Interviewer: What surface does this minibinder cover on its target, a response regulator from Bacteroidales?

The target sequence is: MECDNSVNPVGNRPRLLVAEDNPSNYKLVEVLLRRDYDLLHAWNGKEAVALFSDSRPDLVLMDINMPVMDGYEALRGVREIAPDVPVIALTAYAFETDRQRMFQAGFNECLAKPLRADELRTRITALLSR

The binder starts as: SNSSKEELKELIRVLARILRKISKDPEDREAIAFIEQLIEDNDMDADELRDLIKLLYYEIYEAARERRRRRRRRRRRKKRRRKRR

Co-folded model of the target and the binder:
């Protein structure tokens, strides 16, 4: 009995975790991405870390401004489990200092709201291709 | 068919204009911009377009409720300010 079922096997479609507390915002992301990806939804940062541990998605879309546990706290939790998983920050703030802070914290990309569908899709594809 | 999908897109455009007119919520403006990109720049099927329509109806309903709540709160504040004179 040697199988370790804690590791999530890679399926035919990449699996994305979306941490978003607004159900309508999540639905928009789902409509855009469900054709190409399997999606997991976390309602807050604590749930994002738990779902990441259980499912080991290939990429995380992380809203920074979540209640309970913000995106930075959730990023730290994810990095303890998987140091190299791509994590895209979704943020209301577009200032260069905010972007620099997010990259210094360990996010791989930052996308400002309002999201652009073509940009979101492009950044996901780029990060998963590496 | 293409004509059916174009009818759904036209409904989405109408609902988006309504929401833009009645909502004060910045998240609704973000959602509208995203939906406009989706229907113009992507090859969406009818089920995806219907999902967007359902979302827009929900957001319009919520915006109308919040508009009524804001008007009630403003009327109460005006009454209180007049009494304090």
């Amino acid at each position: 009995m040697e199988c370790d079922n804690s590791v999530n096997p890679v399926g035919n479609r990449p699996r994305l975790l979306v941490a978003e507390d607004n159900p309508s915002n999540y639905k928009l992301v789902e409509v855009l991405l469900r054709r190409d990806y399997d999606l997991l939804h976390a309602w807050n940062g604590k749930e994002a870390v738990a779902l990441f541990s259980d499912s080991r998605p290939d990429l995380v879309l992380m809203d920074i401004n979540m209640p309970v546990m913000d995106g930075y706290e959730a990023l730290r939790g994810v990095r303890e489990i998987a140091p190299d998983v791509p994590v895209i920050a979704l943020t209301a703030y577009a200032f260069e200092t905010d972007r620099q802070r997010m990259f210094q914290a360990g996010f791989n990309e930052c996308l400002a709201k309002p999201l652009r569908a073509d940009e979101l899709r492009t950044r996901i594809t780029a990060l998963l291709s590496r | 068919s293409n004509s059916s999908k174009e009818e759904l897109k036209e409904l989405i455009r109408v609902l988006a204009r309504i929401l833009r007119k009645i909502s004060k919520d910045p998240e609704d403006r973000e959602a509208i911009a995203f939906i406009e990109q989706l229907i113009e720049d992507n090859d969406m099927d009818a089920d995806e377009l219907r999902d967007l329509i359902k979302l827009l109806y929900y957001e319009i309903y919520e915006a109308a409720r919040e508009r009524r709540r804001r008007r009630r709160r403003r009327r109460r504040r005006k009454k209180r300010r007049r009494k304090r004179r």

Designer: Its second and third helices lie over a hydrophobic patch that includes target Leu28, Val31 and Leu32. Around it sit polar Asn22, Ser24 and Asn25, basic Lys27, Arg34 and Arg35, and the stretch from Pro114 to Ala117. All structures and binding outcomes here are predictions from modeled complexes, not measurements.

Interviewer: What does Ile32 to Val do in the binder's second helix?

Designer: The mutant ranks worse than the starting design, our template, and has no reliable docked position. Ile32 makes no consistent contact with the target, so any effect is probably indirect, perhaps through the binder's own packing.

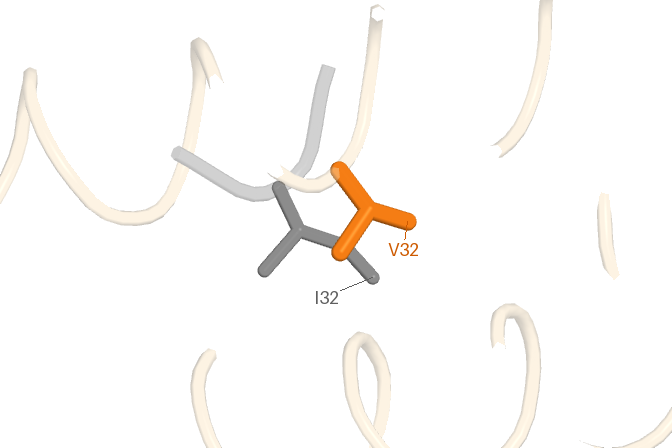
Binder Ile32 to Val, with the old side chain gray and the new orange; target residues, blue in these close-ups, are too distant to appear. Dashes in these pictures mark polar contacts in a single prediction; the text follows the consensus of the predictions, so the two can differ.

Interviewer: And Glu48 to Ile, in the third helix?

Designer: It comes out behind in the prediction. Glu48 rests against target Val31 and forms a salt bridge with target Arg35. Isoleucine cannot pair with that charge, which may be why the mutant's placement is uncertain.

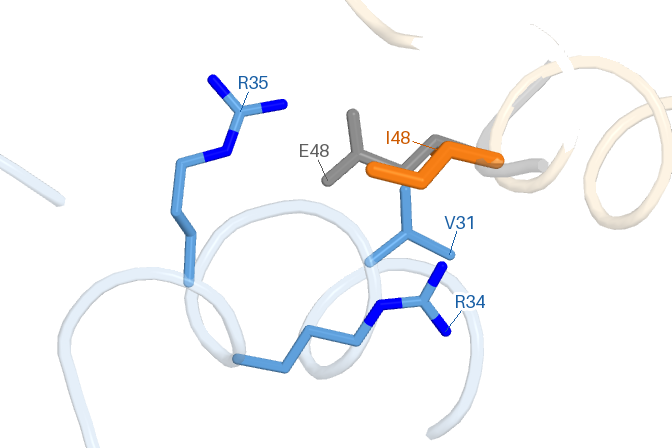
Glu48 to Ile, overlaid on the template's pose, with target Val31, Arg34 and Arg35.

Interviewer: How about Glu59 to Ile, farther along that helix?

Designer: The prediction is essentially unchanged. Glutamate hydrogen-bonds to target Ser24, while isoleucine only grazes it, so that bond seems dispensable. The template keeps Glu59.

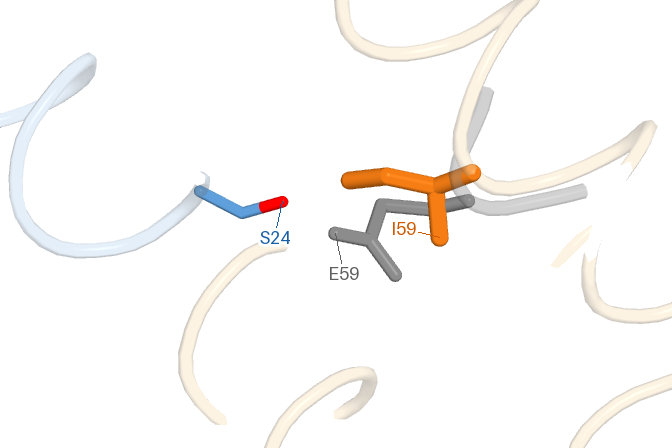
Glu59 to Ile beside target Ser24.

Interviewer: What if Asp51 becomes Arg?

Designer: That is computed to be unfavorable. Asp51 forms salt bridges with target Lys27 and Arg34. Arginine would bring positive charge between them, and no convincing bound arrangement emerges.

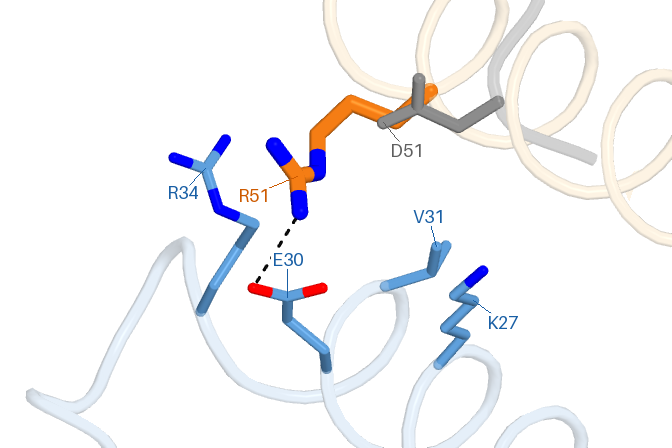
Asp51 to Arg among target Lys27, Glu30, Val31 and Arg34.

Interviewer: Back in the second helix, what about Glu27 to Thr?

Designer: It is predicted to weaken binding. Glu27 hydrogen-bonds to target Asn22, and threonine may be too short to reach, though the mutant's pose is too uncertain to tell.

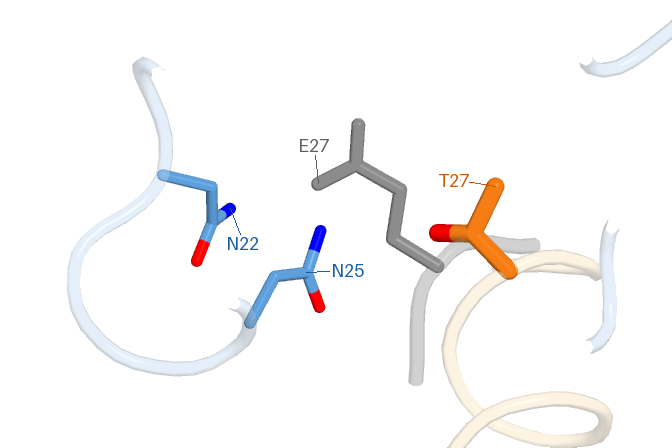
Glu27 to Thr, overlaid on the template's pose, with target Asn22 and Asn25.

Interviewer: And Ala31 to Gln, one turn along?

Designer: This mutant comes out far ahead in the prediction and becomes the template. Alanine hardly reaches target Leu28, whereas glutamine packs against it and hydrogen-bonds to target Asn25, apparently filling unused space. Binder Glu27 also gains a bond to that asparagine, and Glu48 a salt bridge to target Arg34, although Asp51 and Leu52 lose some packing.

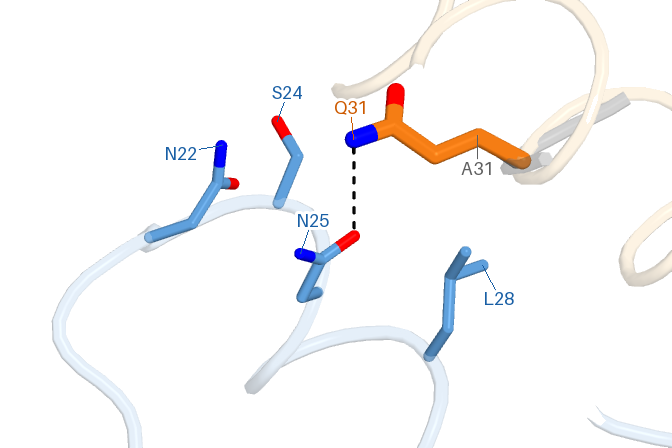
Ala31 to Gln with target Asn22, Ser24, Asn25 and Leu28.

Interviewer: With Gln31 in place, how does Glu27 to Gln fare?

Designer: It ranks better and is carried forward. The bond to target Asn22 stays, while the one to target Asn25 goes, as does Glu48's bridge to target Arg34. Those losses don't explain the gain. Taken with threonine, the result suggests this position needs polar reach rather than charge.

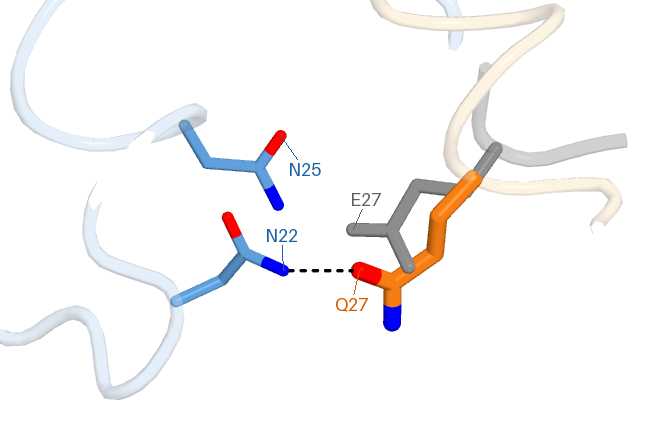
Glu27 to Gln near target Asn22 and Asn25.

Interviewer: What about Leu38 to Met, in the same helix?

Designer: The mutation is predicted to strengthen binding, so it joins the template. Leucine packs against target Leu32, and methionine touches target Val31 as well. Its longer, flexible chain probably fits the hydrophobic patch more closely. Meanwhile, binder Asp51 regains packing on target Lys27, and Gln37 loses a bond to the backbone of target Leu115.

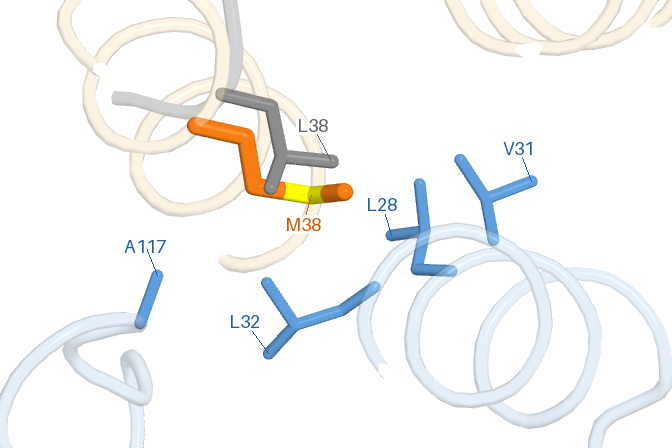
Leu38 to Met with target Leu28, Val31, Leu32 and Ala117.

Interviewer: In the loop between those helices, what does Asp45 to Leu do?

Designer: It ranks about level with the template. A salt bridge to target Arg35 gives way to packing against the same arginine, apparently an even trade.

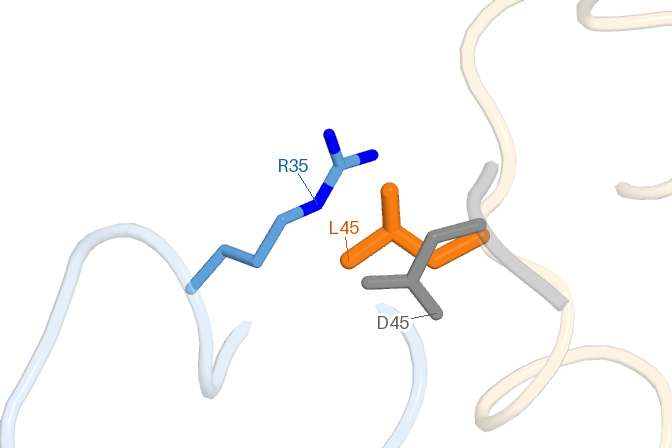
Asp45 to Leu beside target Arg35.

Interviewer: And Asp45 to Glu?

Designer: Again the prediction hardly moves. Glutamate keeps the bridge to target Arg35 and adds packing, while binder Asp47 pairs with target Arg34. Extra contacts don't guarantee an advantage, and Asp45 stays.

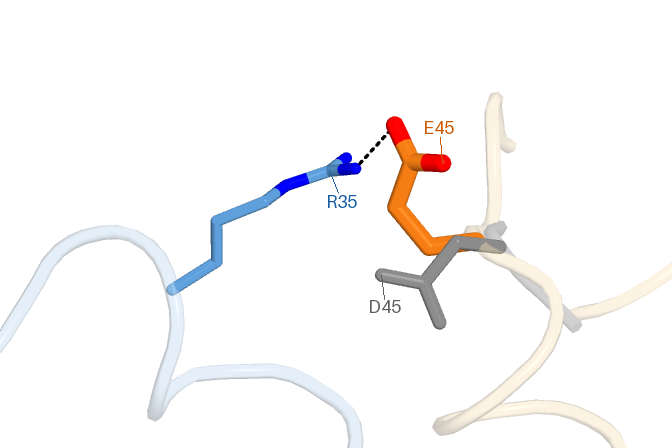
Asp45 to Glu beside target Arg35.

Interviewer: How does Glu59 to Tyr compare with the template?

Designer: It ranks far worse. Tyrosine packs against target Ser24 instead of hydrogen-bonding to it, and binder Gln31 loses a bond it makes to target Asn22 in this template. Since isoleucine is tolerated without the serine bond, the ring's bulk is the likelier problem.

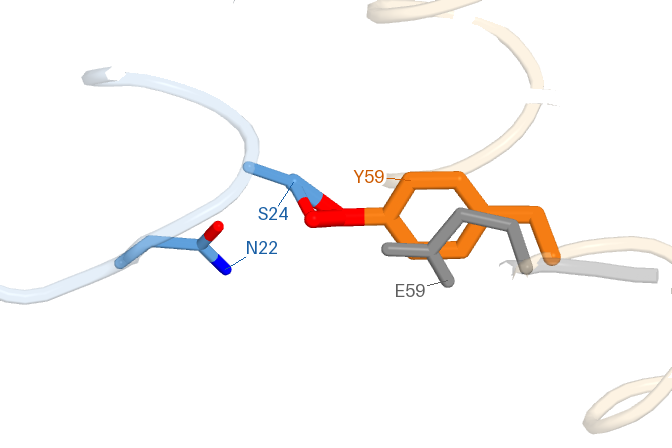
Glu59 to Tyr with target Asn22 and Ser24.

Interviewer: What about Glu48 to Tyr?

Designer: That is computed to be strongly unfavorable, leaving no dependable pose. Like isoleucine, tyrosine gives up the charge that pairs with target Arg35, and its ring may also crowd the space by target Val31.

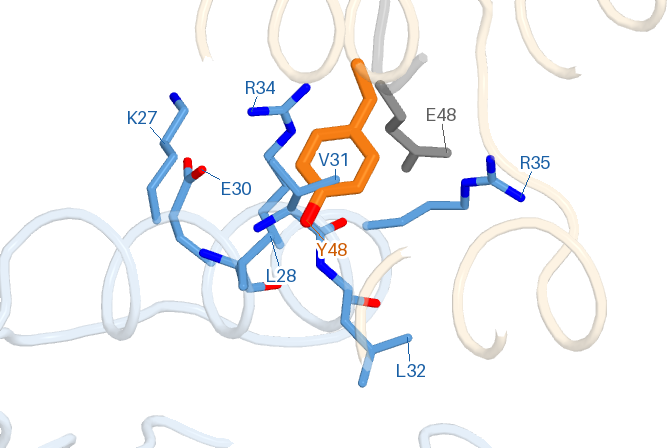
Glu48 to Tyr, overlaid on the template's pose, with nearby target residues including Val31, Arg34 and Arg35.

Interviewer: And Leu55 to Gln, in the third helix?

Designer: It falls far behind in the prediction. Leucine packs against target Ser24 and Leu28, while glutamine offers only a hydrogen bond to the serine. Binder Gln31 also loses its bond to target Asn22. A polar group seems a poor substitute for hydrophobic cover here.

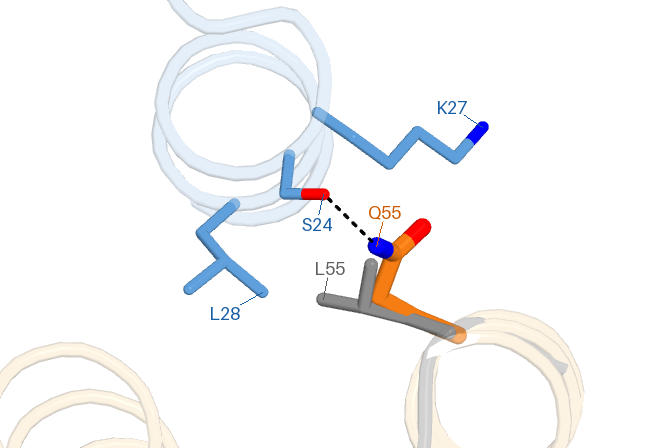
Leu55 to Gln with target Ser24, Lys27 and Leu28.

Interviewer: What happens with Met44 to Phe, in the loop?

Designer: Binding is predicted to weaken greatly. Methionine only brushes target Val31 and Arg35. Phenylalanine packs on the valine, but binder Asp45 loses its bridge to the arginine. Leucine at 45 gives up that bridge harmlessly, so the rigid ring may instead be distorting the loop.

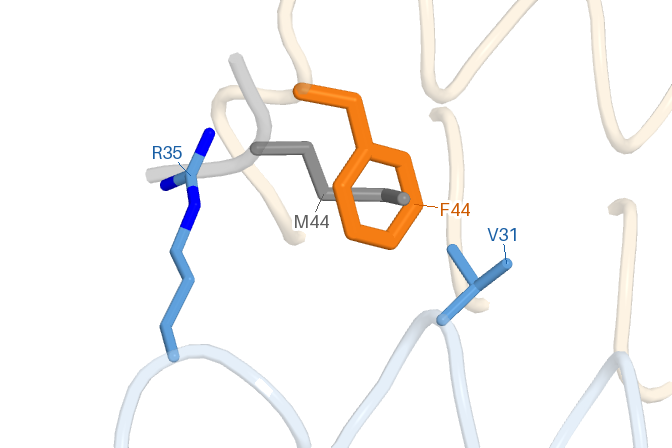
Met44 to Phe near target Val31 and Arg35.

Interviewer: How about Asp51 to Glu?

Designer: The prediction is much the same, and Asp51 remains. Both acids bridge to target Lys27 and Arg34, and both sit near the like-charged target Glu30. Glutamate gains packing on target Val31 as binder Leu52 loses it. Considering arginine too, charge seems to matter more than length.

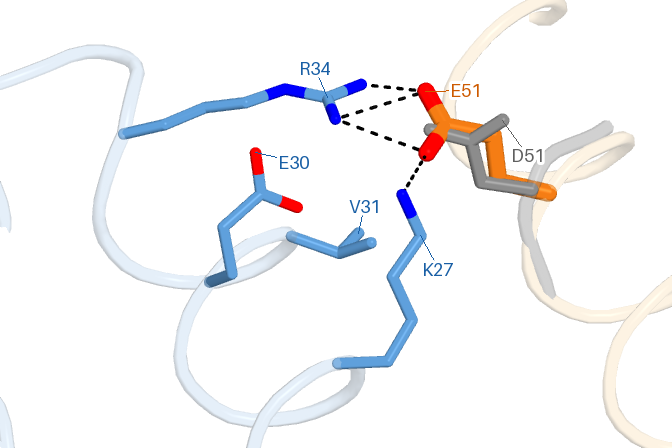
Asp51 to Glu among target Lys27, Glu30, Val31 and Arg34.

Interviewer: And Phe34 to Tyr, in the second helix?

Designer: The mutant ranks much worse, with no trustworthy placement. Phe34 nestles among target Leu28, Leu32, Leu115 and Ala117. That hydrophobic pocket probably lacks either room or a bonding partner for the added hydroxyl.

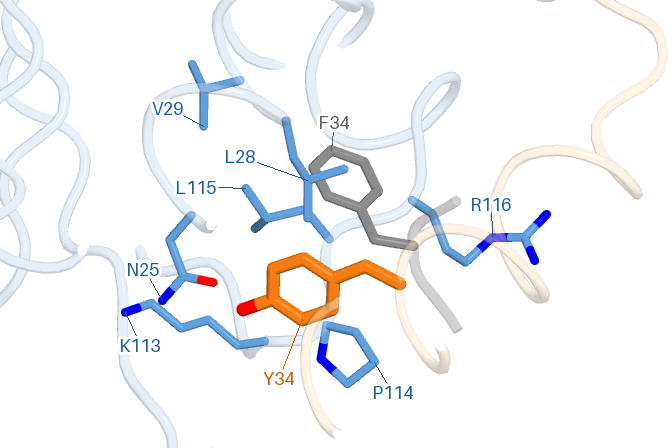
Phe34 to Tyr with nearby target residues including Leu28, Val29, Pro114 and Leu115.

Interviewer: What does Gln37 to Ser do, one turn along?

Designer: It is computed to be favorable and is kept. Serine preserves both the packing on target Arg116 and the hydrogen bond to the backbone of target Ala117. Binder Met38 now reaches that alanine too, though Gln31 loses its bond to target Asn22. The smaller side chain may let the helix settle closer.

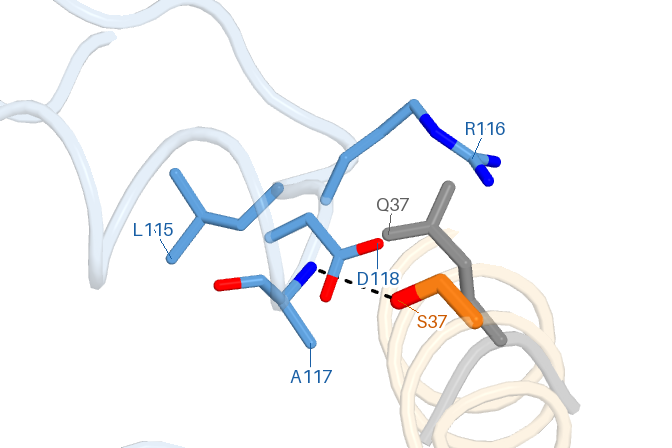
Gln37 to Ser with target Leu115, Arg116, Ala117 and Asp118.

Interviewer: Which design ranks best overall?

Designer: The one combining Ala31 to Gln, Glu27 to Gln, Leu38 to Met and Gln37 to Ser. It comes out far ahead of the start in the prediction, with a confidently modeled interface.

Its sequence is: SNSSKEELKELIRVLARILRKISKDPQDREQIAFIESMIEDNDMDADELRDLIKLLYYEIYEAARERRRRRRRRRRRKKRRRKRR

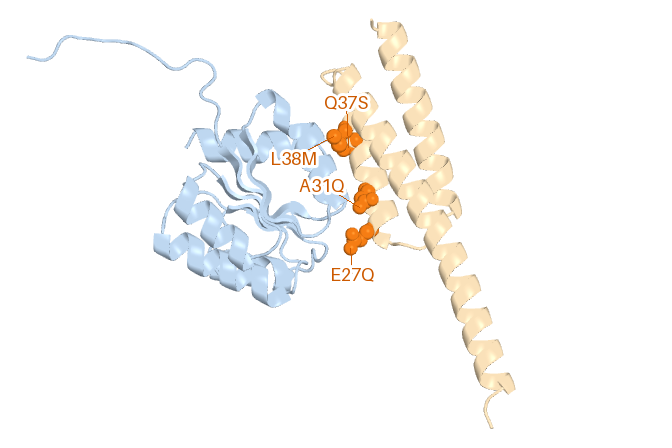
The final complex, with the target pale blue, the binder pale orange and side chains that differ from the start as orange spheres.

Interviewer: So what does this target want from a binder?

Designer: The predictions favor a hydrophobic center, with binder Phe34, Met38 and Leu55 covering target Leu28, Val31 and Leu32. Around it, they favor glutamines at binder positions 27 and 31, reaching target Asn22 and Asn25, and a small serine at 37 against the backbone of target Ala117. Acids suit binder positions 48 and 51, facing target Lys27, Arg34 and Arg35.

Binder position 45 tolerates either acid or leucine, and 59 tolerates isoleucine. The predictions argue against aromatic rings at 44, 48 and 59, a hydroxyl on Phe34, glutamine at 55, positive charge at 51, and shortening to threonine at 27 or valine at 32.